# Fitting a minibinder to a ketosteroid isomerase-related protein

A loop proline is the landmark of this site on a bacterial ketosteroid isomerase-related protein. Small hydrophobic residues lead up to its rigid ring, and charged side chains lie nearby. Facing it is a helical minibinder of 75 residues.

Target sequence: MKSAAQEILESANAEMAAGNPEGFLAYCTDDIRWEMVGDTLLVGKAAVLAWAKRTYAVAPPQFTADLWIVEHDWLAVHGEITVQDPERGPVHSKYCDLWRIRDGKLAELRAFAIEVA

Starting binder: DPERTEELFDKFHKANNKAVREARSGKMTEEEKKETFAEAEKLAQEFMDAAGDGAPYDKKIVRAAIRYLEKLLFN

Predicted complex (target, then binder):
């Protein structure tokens, strides 16, 4: 049985996988905090949208979620992601995303991604 | 004109995302592949024309997207 938090993120992720970041952001709070840990922090839907449009501009990302941990209003999701980079071609990473839910919406992301061979 | 260039980038991006999804489905006929690629190329060219000497990174993206889509459709 899936938690409501997992269902929300799965629905949002389906939009991103379909190449629809606007649809993803409909599941987010207006003040969404999107941290790429060790790199940068994006705040607000406009900042995230601009980033997603450029980062996934070659093709929608292809990703899996193979482990889900839910504790109160936090989720941890582990998986693999491939992003088509305009200079490097396919970039394969393993990721662990920490999400926080607020009022039934995605409010915070702390993304840990490590490239793998 | 930066606003027009951005609008055309968004137009290309949406068309390219749809094309990639369809290509990944494995259900396109050869005629559909040719038509889809021609439309993507047309929109890419419209963006390139509007960008002129500007938007070098976005131009790199659009060129890479066309190469990737071509590979998906025609290998």
């Amino acid at each position: 049985m899936k938690s409501a938090a997992q269902e929300i993120l799965e629905s949002a992720n389906a939009e991103m996988a379909a190449g629809n970041p606007e649809g993803f952001l409909a599941y987010c709070t207006d003040d969404i905090r999107w941290e790429m840990v060790g790199d940068t922090l994006l705040v607000g839907k406009a900042a995230v949208l601009a980033w997603a449009k450029r980062t996934y501009a070659v093709a929608p990302p292809q990703f899996t979620a193979d482990l889900w941990i839910v504790e109160h209003d936090w989720l941890a999701v582990h998986g693999e992601i491939t992003v088509q980079d305009p200079e490097r071609g396919p970039v394969h990473s393993k990721y662990c995303d920490l999400w926080r839910i607020r009022d039934g919406k995605l409010a915070e992301l702390r993304a840990f991604a490590i490239e793998v061979a | 004109d930066p606003e027009r260039t951005e609008e055309l980038f968004d137009k290309f991006h949406k068309a390219n995302n749809k094309a990639v999804r369809e290509a990944r489905s494995g259900k396109m006929t050869e005629e559909e592949k040719k038509e889809t690629f021609a439309e993507a190329e047309k929109l890419a060219q419209e963006f390139m024309d509007a960008a002129g000497d500007g938007a070098p990174y976005d131009k790199k993206i659009v060129r890479a997207a066309i190469r990737y889509l071509e590979k998906l459709l025609f290998n």

All structures and outcomes here are computed rather than measured, so real binding may differ. Every mutation is in the binder, and each trial builds on the running best.

## Trial 1: p.Ser25Thr

Binder Ser25, in helix 1, has no lasting contact with the target. The affinity prediction for p.Ser25Thr shows no real departure from the running best. Threonine makes no steady contact either, and serine stays.

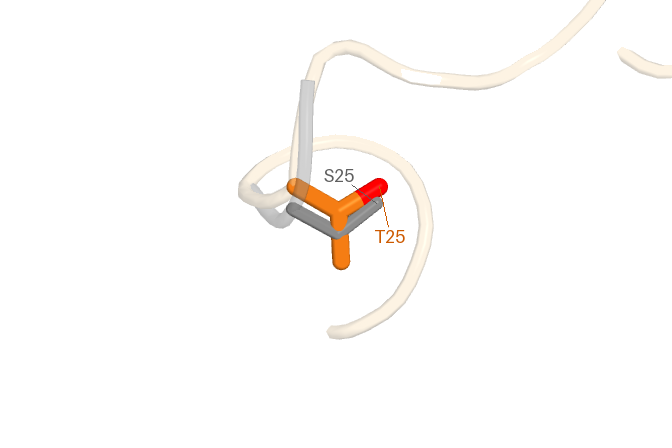
Close-up of p.Ser25Thr, with the old side chain gray and the new one orange; target residues, otherwise blue, are too distant to draw. Only one of the repeated predictions is pictured each time, with dashes for its possible hydrogen bonds; the description keeps to bonds found in a majority of the models.

## Trial 2: p.Asn17Gln, p.Met48Leu and p.Gly54Glu

In binder helix 1, Asn17 touches target Gly19 and Pro60 and hydrogen-bonds to the Gly19 backbone. Binder Met48 (helix 2) and Gly54 (a loop) make no steady contact. Under this variant, interaction with the target is predicted to be favoured, and all three mutations carry forward.

Gln17 keeps the packing but bonds instead to the backbone of target Tyr56 and Ala57. Its longer reach is a plausible explanation, though the trial isolates no single mutation.

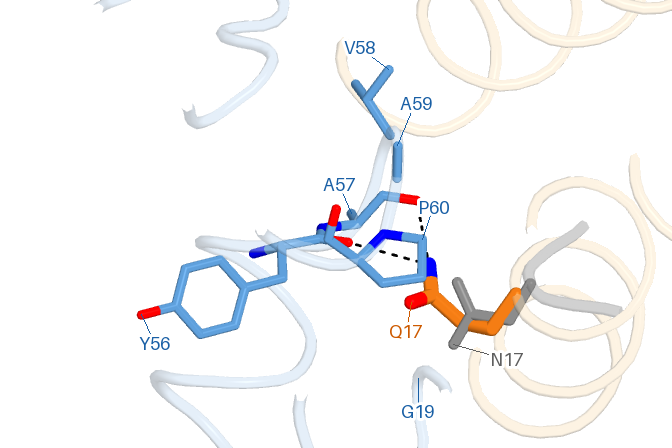
p.Asn17Gln beside target Gly19, Tyr56, Ala57 and Pro60.

## Trial 3: p.Tyr57Glu, p.Lys60Glu and p.Ala64Val

In binder helix 3, Tyr57 grazes target Pro86, Ala64 rests against it, and Lys60 forms a salt bridge with target Glu87. As modelled, this variant may well bind as tightly as the running best, and it is not kept.

Neither new glutamate holds a contact, while Val64 still meets the proline. The salt bridge seems dispensable, at least in this combination.

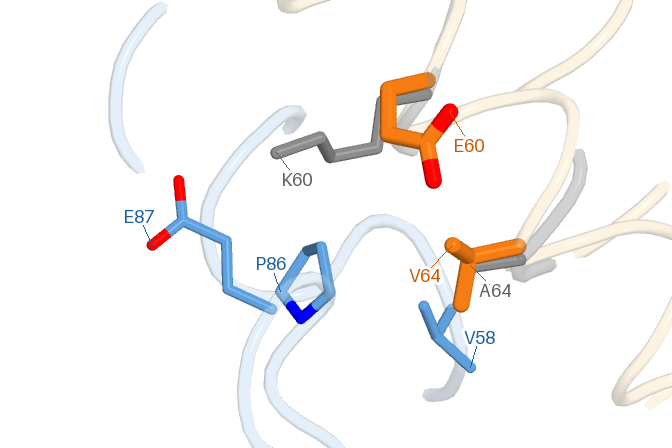
p.Ala64Val and p.Lys60Glu with target Val58, Pro86 and Glu87.

## Trial 4: p.Gln17His

Binder Gln17 bonds to the backbone of target Tyr56 and Ala57. On this prediction, p.Gln17His would make binding weaker, so glutamine stays.

Histidine retains the Tyr56 bond but loses the one to Ala57, and binder Val20 parts from target Ala59. A rigid ring probably cannot follow the backbone as a flexible amide side chain does.

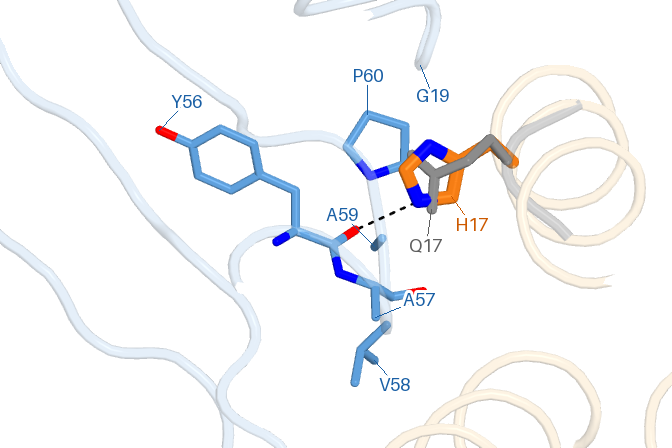
p.Gln17His among target Gly19, Tyr56, Ala57, Ala59 and Pro60.

## Trial 5: p.Tyr68Met

Tyr68, in binder helix 3, lies against target Val58, Ala59 and Gln84. In the model, p.Tyr68Met appears to impair binding, and tyrosine is retained.

Methionine touches the same residues, so the contacts do not explain the decline. Perhaps a flat ring covers this patch better.

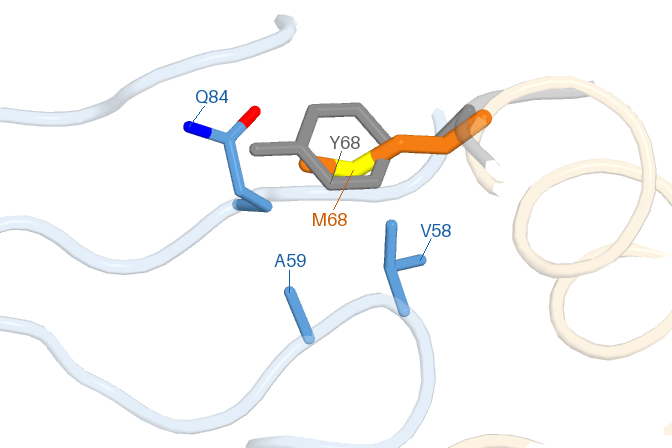
p.Tyr68Met with target Val58, Ala59 and Gln84.

## Trial 6: p.Asp58Ala

Asp58, in binder helix 3, forms a salt bridge with target Arg54. Under p.Asp58Ala, predicted affinity holds about steady, and the running best stands.

The bridge disappears, as do the contacts of binder Glu6 and Phe9 with that arginine. They may contribute little, as is common where water competes for charged groups.

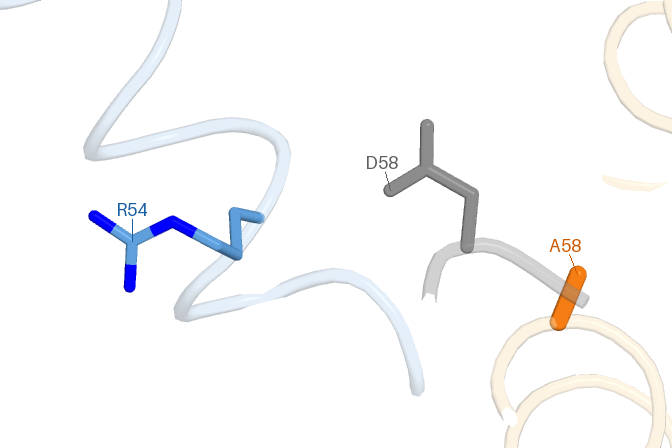
p.Asp58Ala beside target Arg54.

## Trial 7: p.Arg24Tyr

Arg24, in binder helix 1, hydrogen-bonds to target Gln62 and the Pro60 backbone. Computed affinity for p.Arg24Tyr shows little departure from the running best, which keeps arginine.

Tyrosine only brushes target Ala59 and Gln62, suggesting that those hydrogen bonds are not essential.

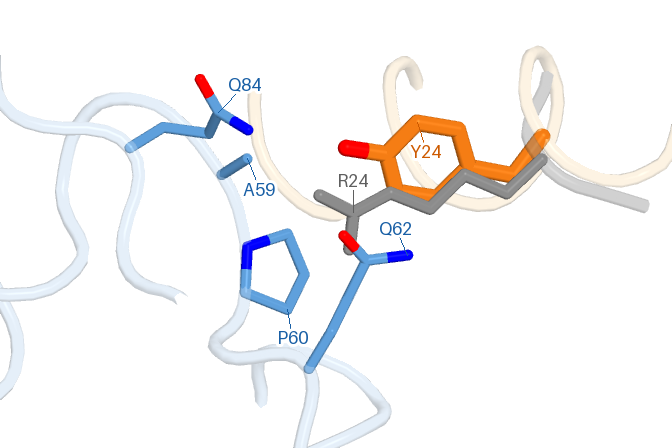
p.Arg24Tyr near target Ala59, Pro60 and Gln62.

## Trial 8: p.Asn16Trp

Asn16, in binder helix 1, hydrogen-bonds to the backbone of target Ala57 and Val58. Under p.Asn16Trp, interaction is expected to be strongly disfavoured, so asparagine stays.

Tryptophan spreads across target Ala57 through Pro60 without making those bonds. It probably covers polar backbone groups while leaving them unpartnered, a cost that extra packing does not repay.

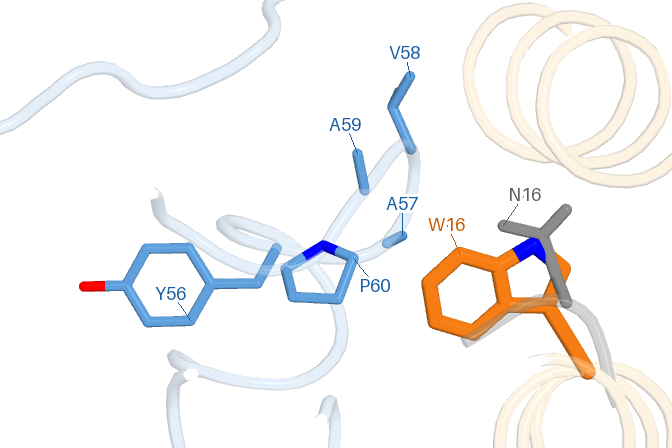
p.Asn16Trp along target Tyr56 through Pro60.

## Trial 9: p.His13Tyr

His13, in binder helix 1, leans on target Pro21 and Lys53. Taken alone, p.His13Tyr is predicted to bind more tightly than the running best, and it carries forward.

Tyrosine keeps these neighbours, adds target Ala57 and hydrogen-bonds to the Gly19 backbone, although binder Ile61 loses touch with Ala57. The larger ring likely fills this space better.

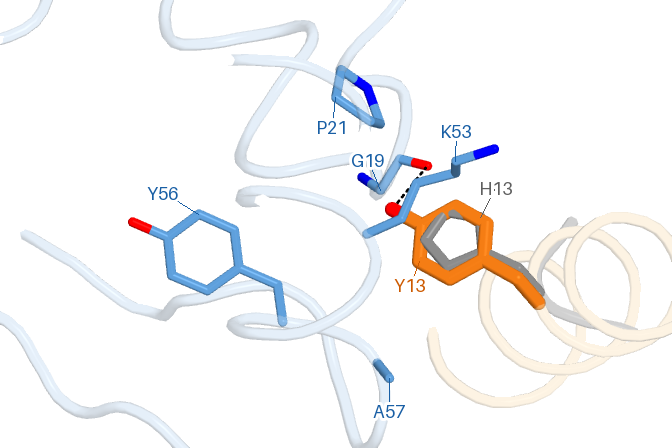
p.His13Tyr among target Gly19, Pro21, Lys53 and Ala57.

## Trial 10: p.Asn16Arg, p.Gln17Lys and p.Lys60Glu

Binder Asn16 and Gln17 hold the target backbone from Tyr56 to Val58, while binder Lys60 pairs with target Glu87. On this prediction, the mutations would make binding much weaker, and none is kept.

Arg16 bonds only to target Ala57, Lys17 turns to target Asn20 and Glu22, and Glu60 makes only glancing contact. Disrupted backbone bonding is the likeliest cause, since p.Lys60Glu was tolerated within trial 3.

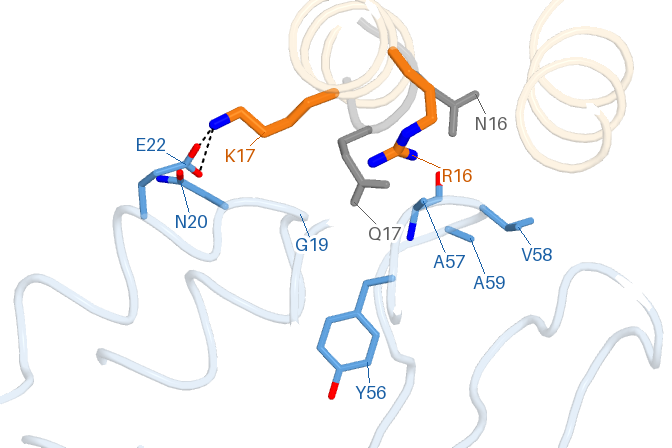
p.Gln17Lys and p.Asn16Arg with target Asn20, Glu22 and Tyr56 through Ala59.

## Trial 11: p.Tyr13Arg, p.Arg24Lys and p.Ala64Ile

Binder Tyr13 contacts target Gly19, Pro21, Lys53 and Ala57. Binder Arg24 bonds to target Pro60 and Gln62, and binder Ala64 meets target Pro86. Together, the mutations appear to impair modelled binding severely and are dropped.

Arg13 pairs with target Glu22 but sits near the like-charged Lys53. Lys24 keeps only the Gln62 bond, and Ile64 still touches Pro86. This trial cannot separate their effects.

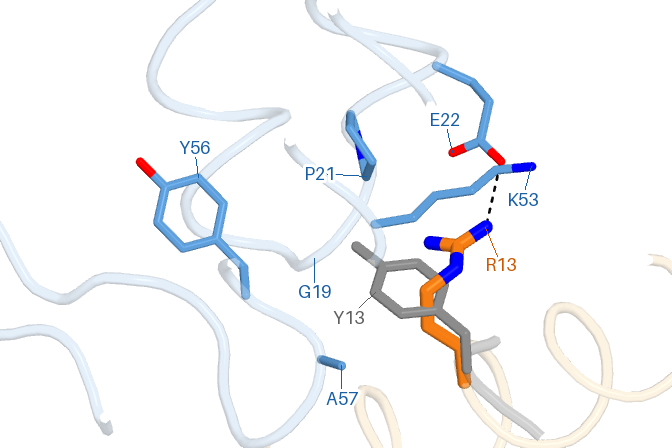
p.Tyr13Arg with target Pro21, Glu22 and Lys53.

## Trial 12: p.Tyr13Arg

Here only binder Tyr13 changes, from its seat among target Gly19, Pro21, Lys53 and Ala57. Under p.Tyr13Arg, computed affinity holds roughly steady, and tyrosine remains.

Arginine again bridges to target Glu22, which binder Lys14 releases, and the new pairing may offset lost ring contacts. The decline in trial 11 therefore seems to require one or both of the other mutations, possibly acting with Arg13.

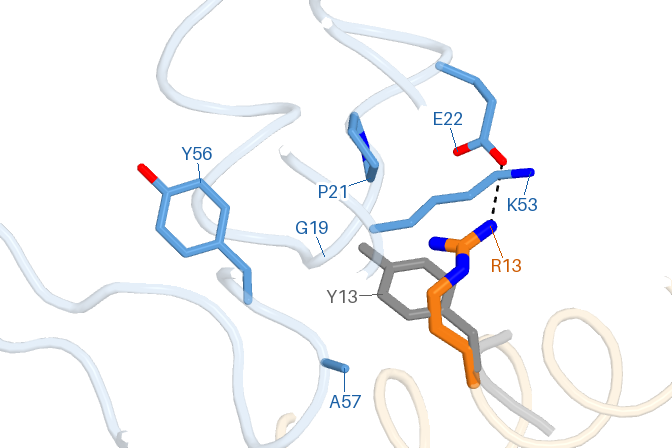
p.Tyr13Arg among target Gly19, Pro21, Glu22, Lys53 and Ala57.

## Trial 13: p.Asn16Trp, p.Ile61Glu and p.Ala65Trp

Binder Asn16 bonds to the target loop's backbone. In binder helix 3, Ile61 touches target Arg54 and Pro86, and binder Ala65 touches target Val58. The affinity prediction is a steep decline from the running best, which stands.

The model cannot place this binder reliably, so there are no new contacts to read. p.Asn16Trp was already damaging alone, and charge and bulk at packing positions may compound it.

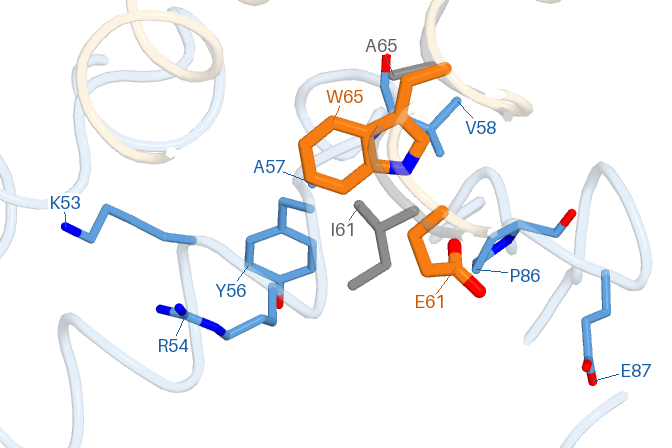
p.Ile61Glu and p.Ala65Trp, laid onto the earlier design's pose, near target Arg54, Val58 and Pro86.

## Trial 14: p.Ile61Leu

Binder Ile61 sits against target Arg54 and Pro86. Under p.Ile61Leu, interaction is predicted to be favoured, and the mutation carries forward.

Leucine keeps those contacts and also reaches target Ala57. It is the same size as isoleucine, so its different branching probably gives the better fit.

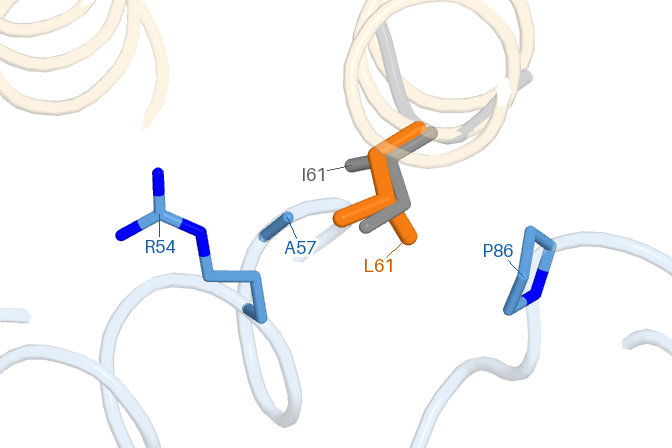
p.Ile61Leu with target Arg54, Ala57 and Pro86.

## Trial 15: p.Asp10Phe, p.Gln17His and p.Ala65Gln

Asp10, in binder helix 1, pairs with target Lys53 close to the like-charged Glu22. Binder Gln17 bonds to target Tyr56 and Ala57, and binder Ala65 meets target Val58. This variant is expected to bind far less tightly than the running best and is set aside.

No dependable arrangement of the complex emerges. p.Gln17His was unfavourable alone, but the share of the other mutations is unknown.

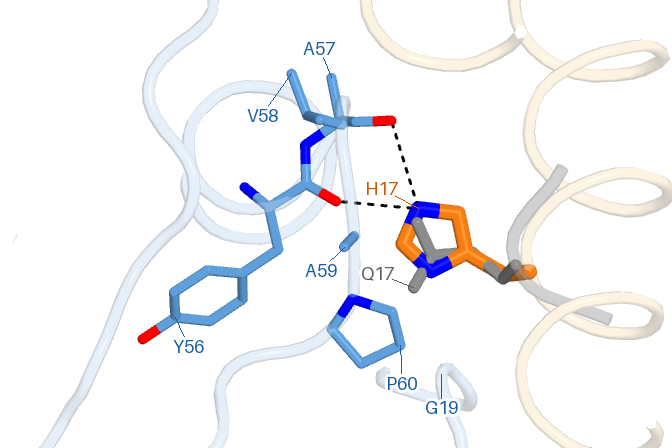
p.Gln17His beside target Gly19 and Tyr56 through Pro60.

## Trial 16: p.Tyr13Gln, p.Lys14Ile and p.Arg24Thr

Along binder helix 1, Tyr13 rests on target Pro21, Lys53 and Ala57. Binder Lys14 pairs with target Glu22, and binder Arg24 bonds to target Pro60 and Gln62. On this prediction, the mutations would make binding much weaker, so none is adopted.

Gln13 only skims Lys53, Ile14 and Thr24 hold no contact, and binder Gln17 loses its Ala57 bond. These losses probably add up.

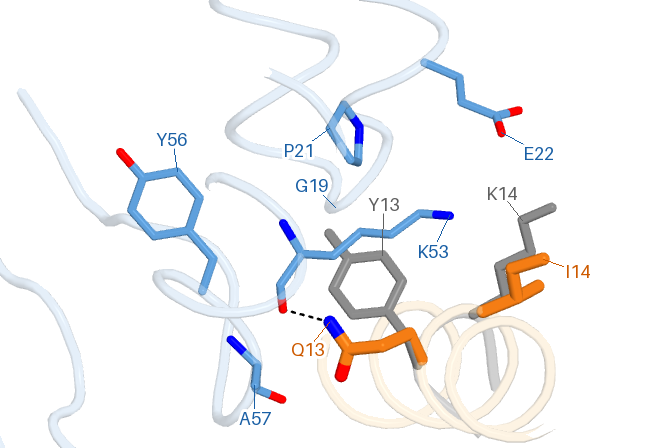
p.Tyr13Gln and p.Lys14Ile with target Pro21, Glu22, Lys53 and Ala57.

## What this target wants

The best design comes from trial 14 and carries p.His13Tyr, p.Asn17Gln, p.Met48Leu, p.Gly54Glu and p.Ile61Leu. It is predicted to bind far better than the start, with a confidently modelled interface.

Final binder: DPERTEELFDKFYKANQKAVREARSGKMTEEEKKETFAEAEKLAQEFLDAAGDEAPYDKKLVRAAIRYLEKLLFN

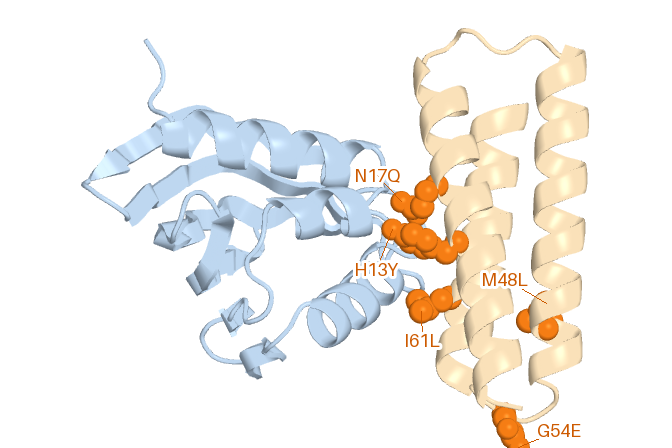
The final complex, with the target pale blue, the binder pale orange and side chains that differ from the start as orange spheres.

The predictions favour amides that hydrogen-bond to the target backbone from Tyr56 to Val58: asparagine at binder position 16 and glutamine at 17. Around them, they favour well-shaped packing groups, with tyrosine at binder position 68, leucine at 61 and tyrosine at 13, where arginine does about as well.

The polar contacts of binder Arg24, Asp58 and Lys60 look more negotiable. The predictions argue against tryptophan at binder position 16, histidine at 17 and methionine at 68, and against stripping several helix 1 contacts at once. Charge at 61 and bulk at 65 also look risky, though they were tried only alongside mutations that were unfavourable on their own.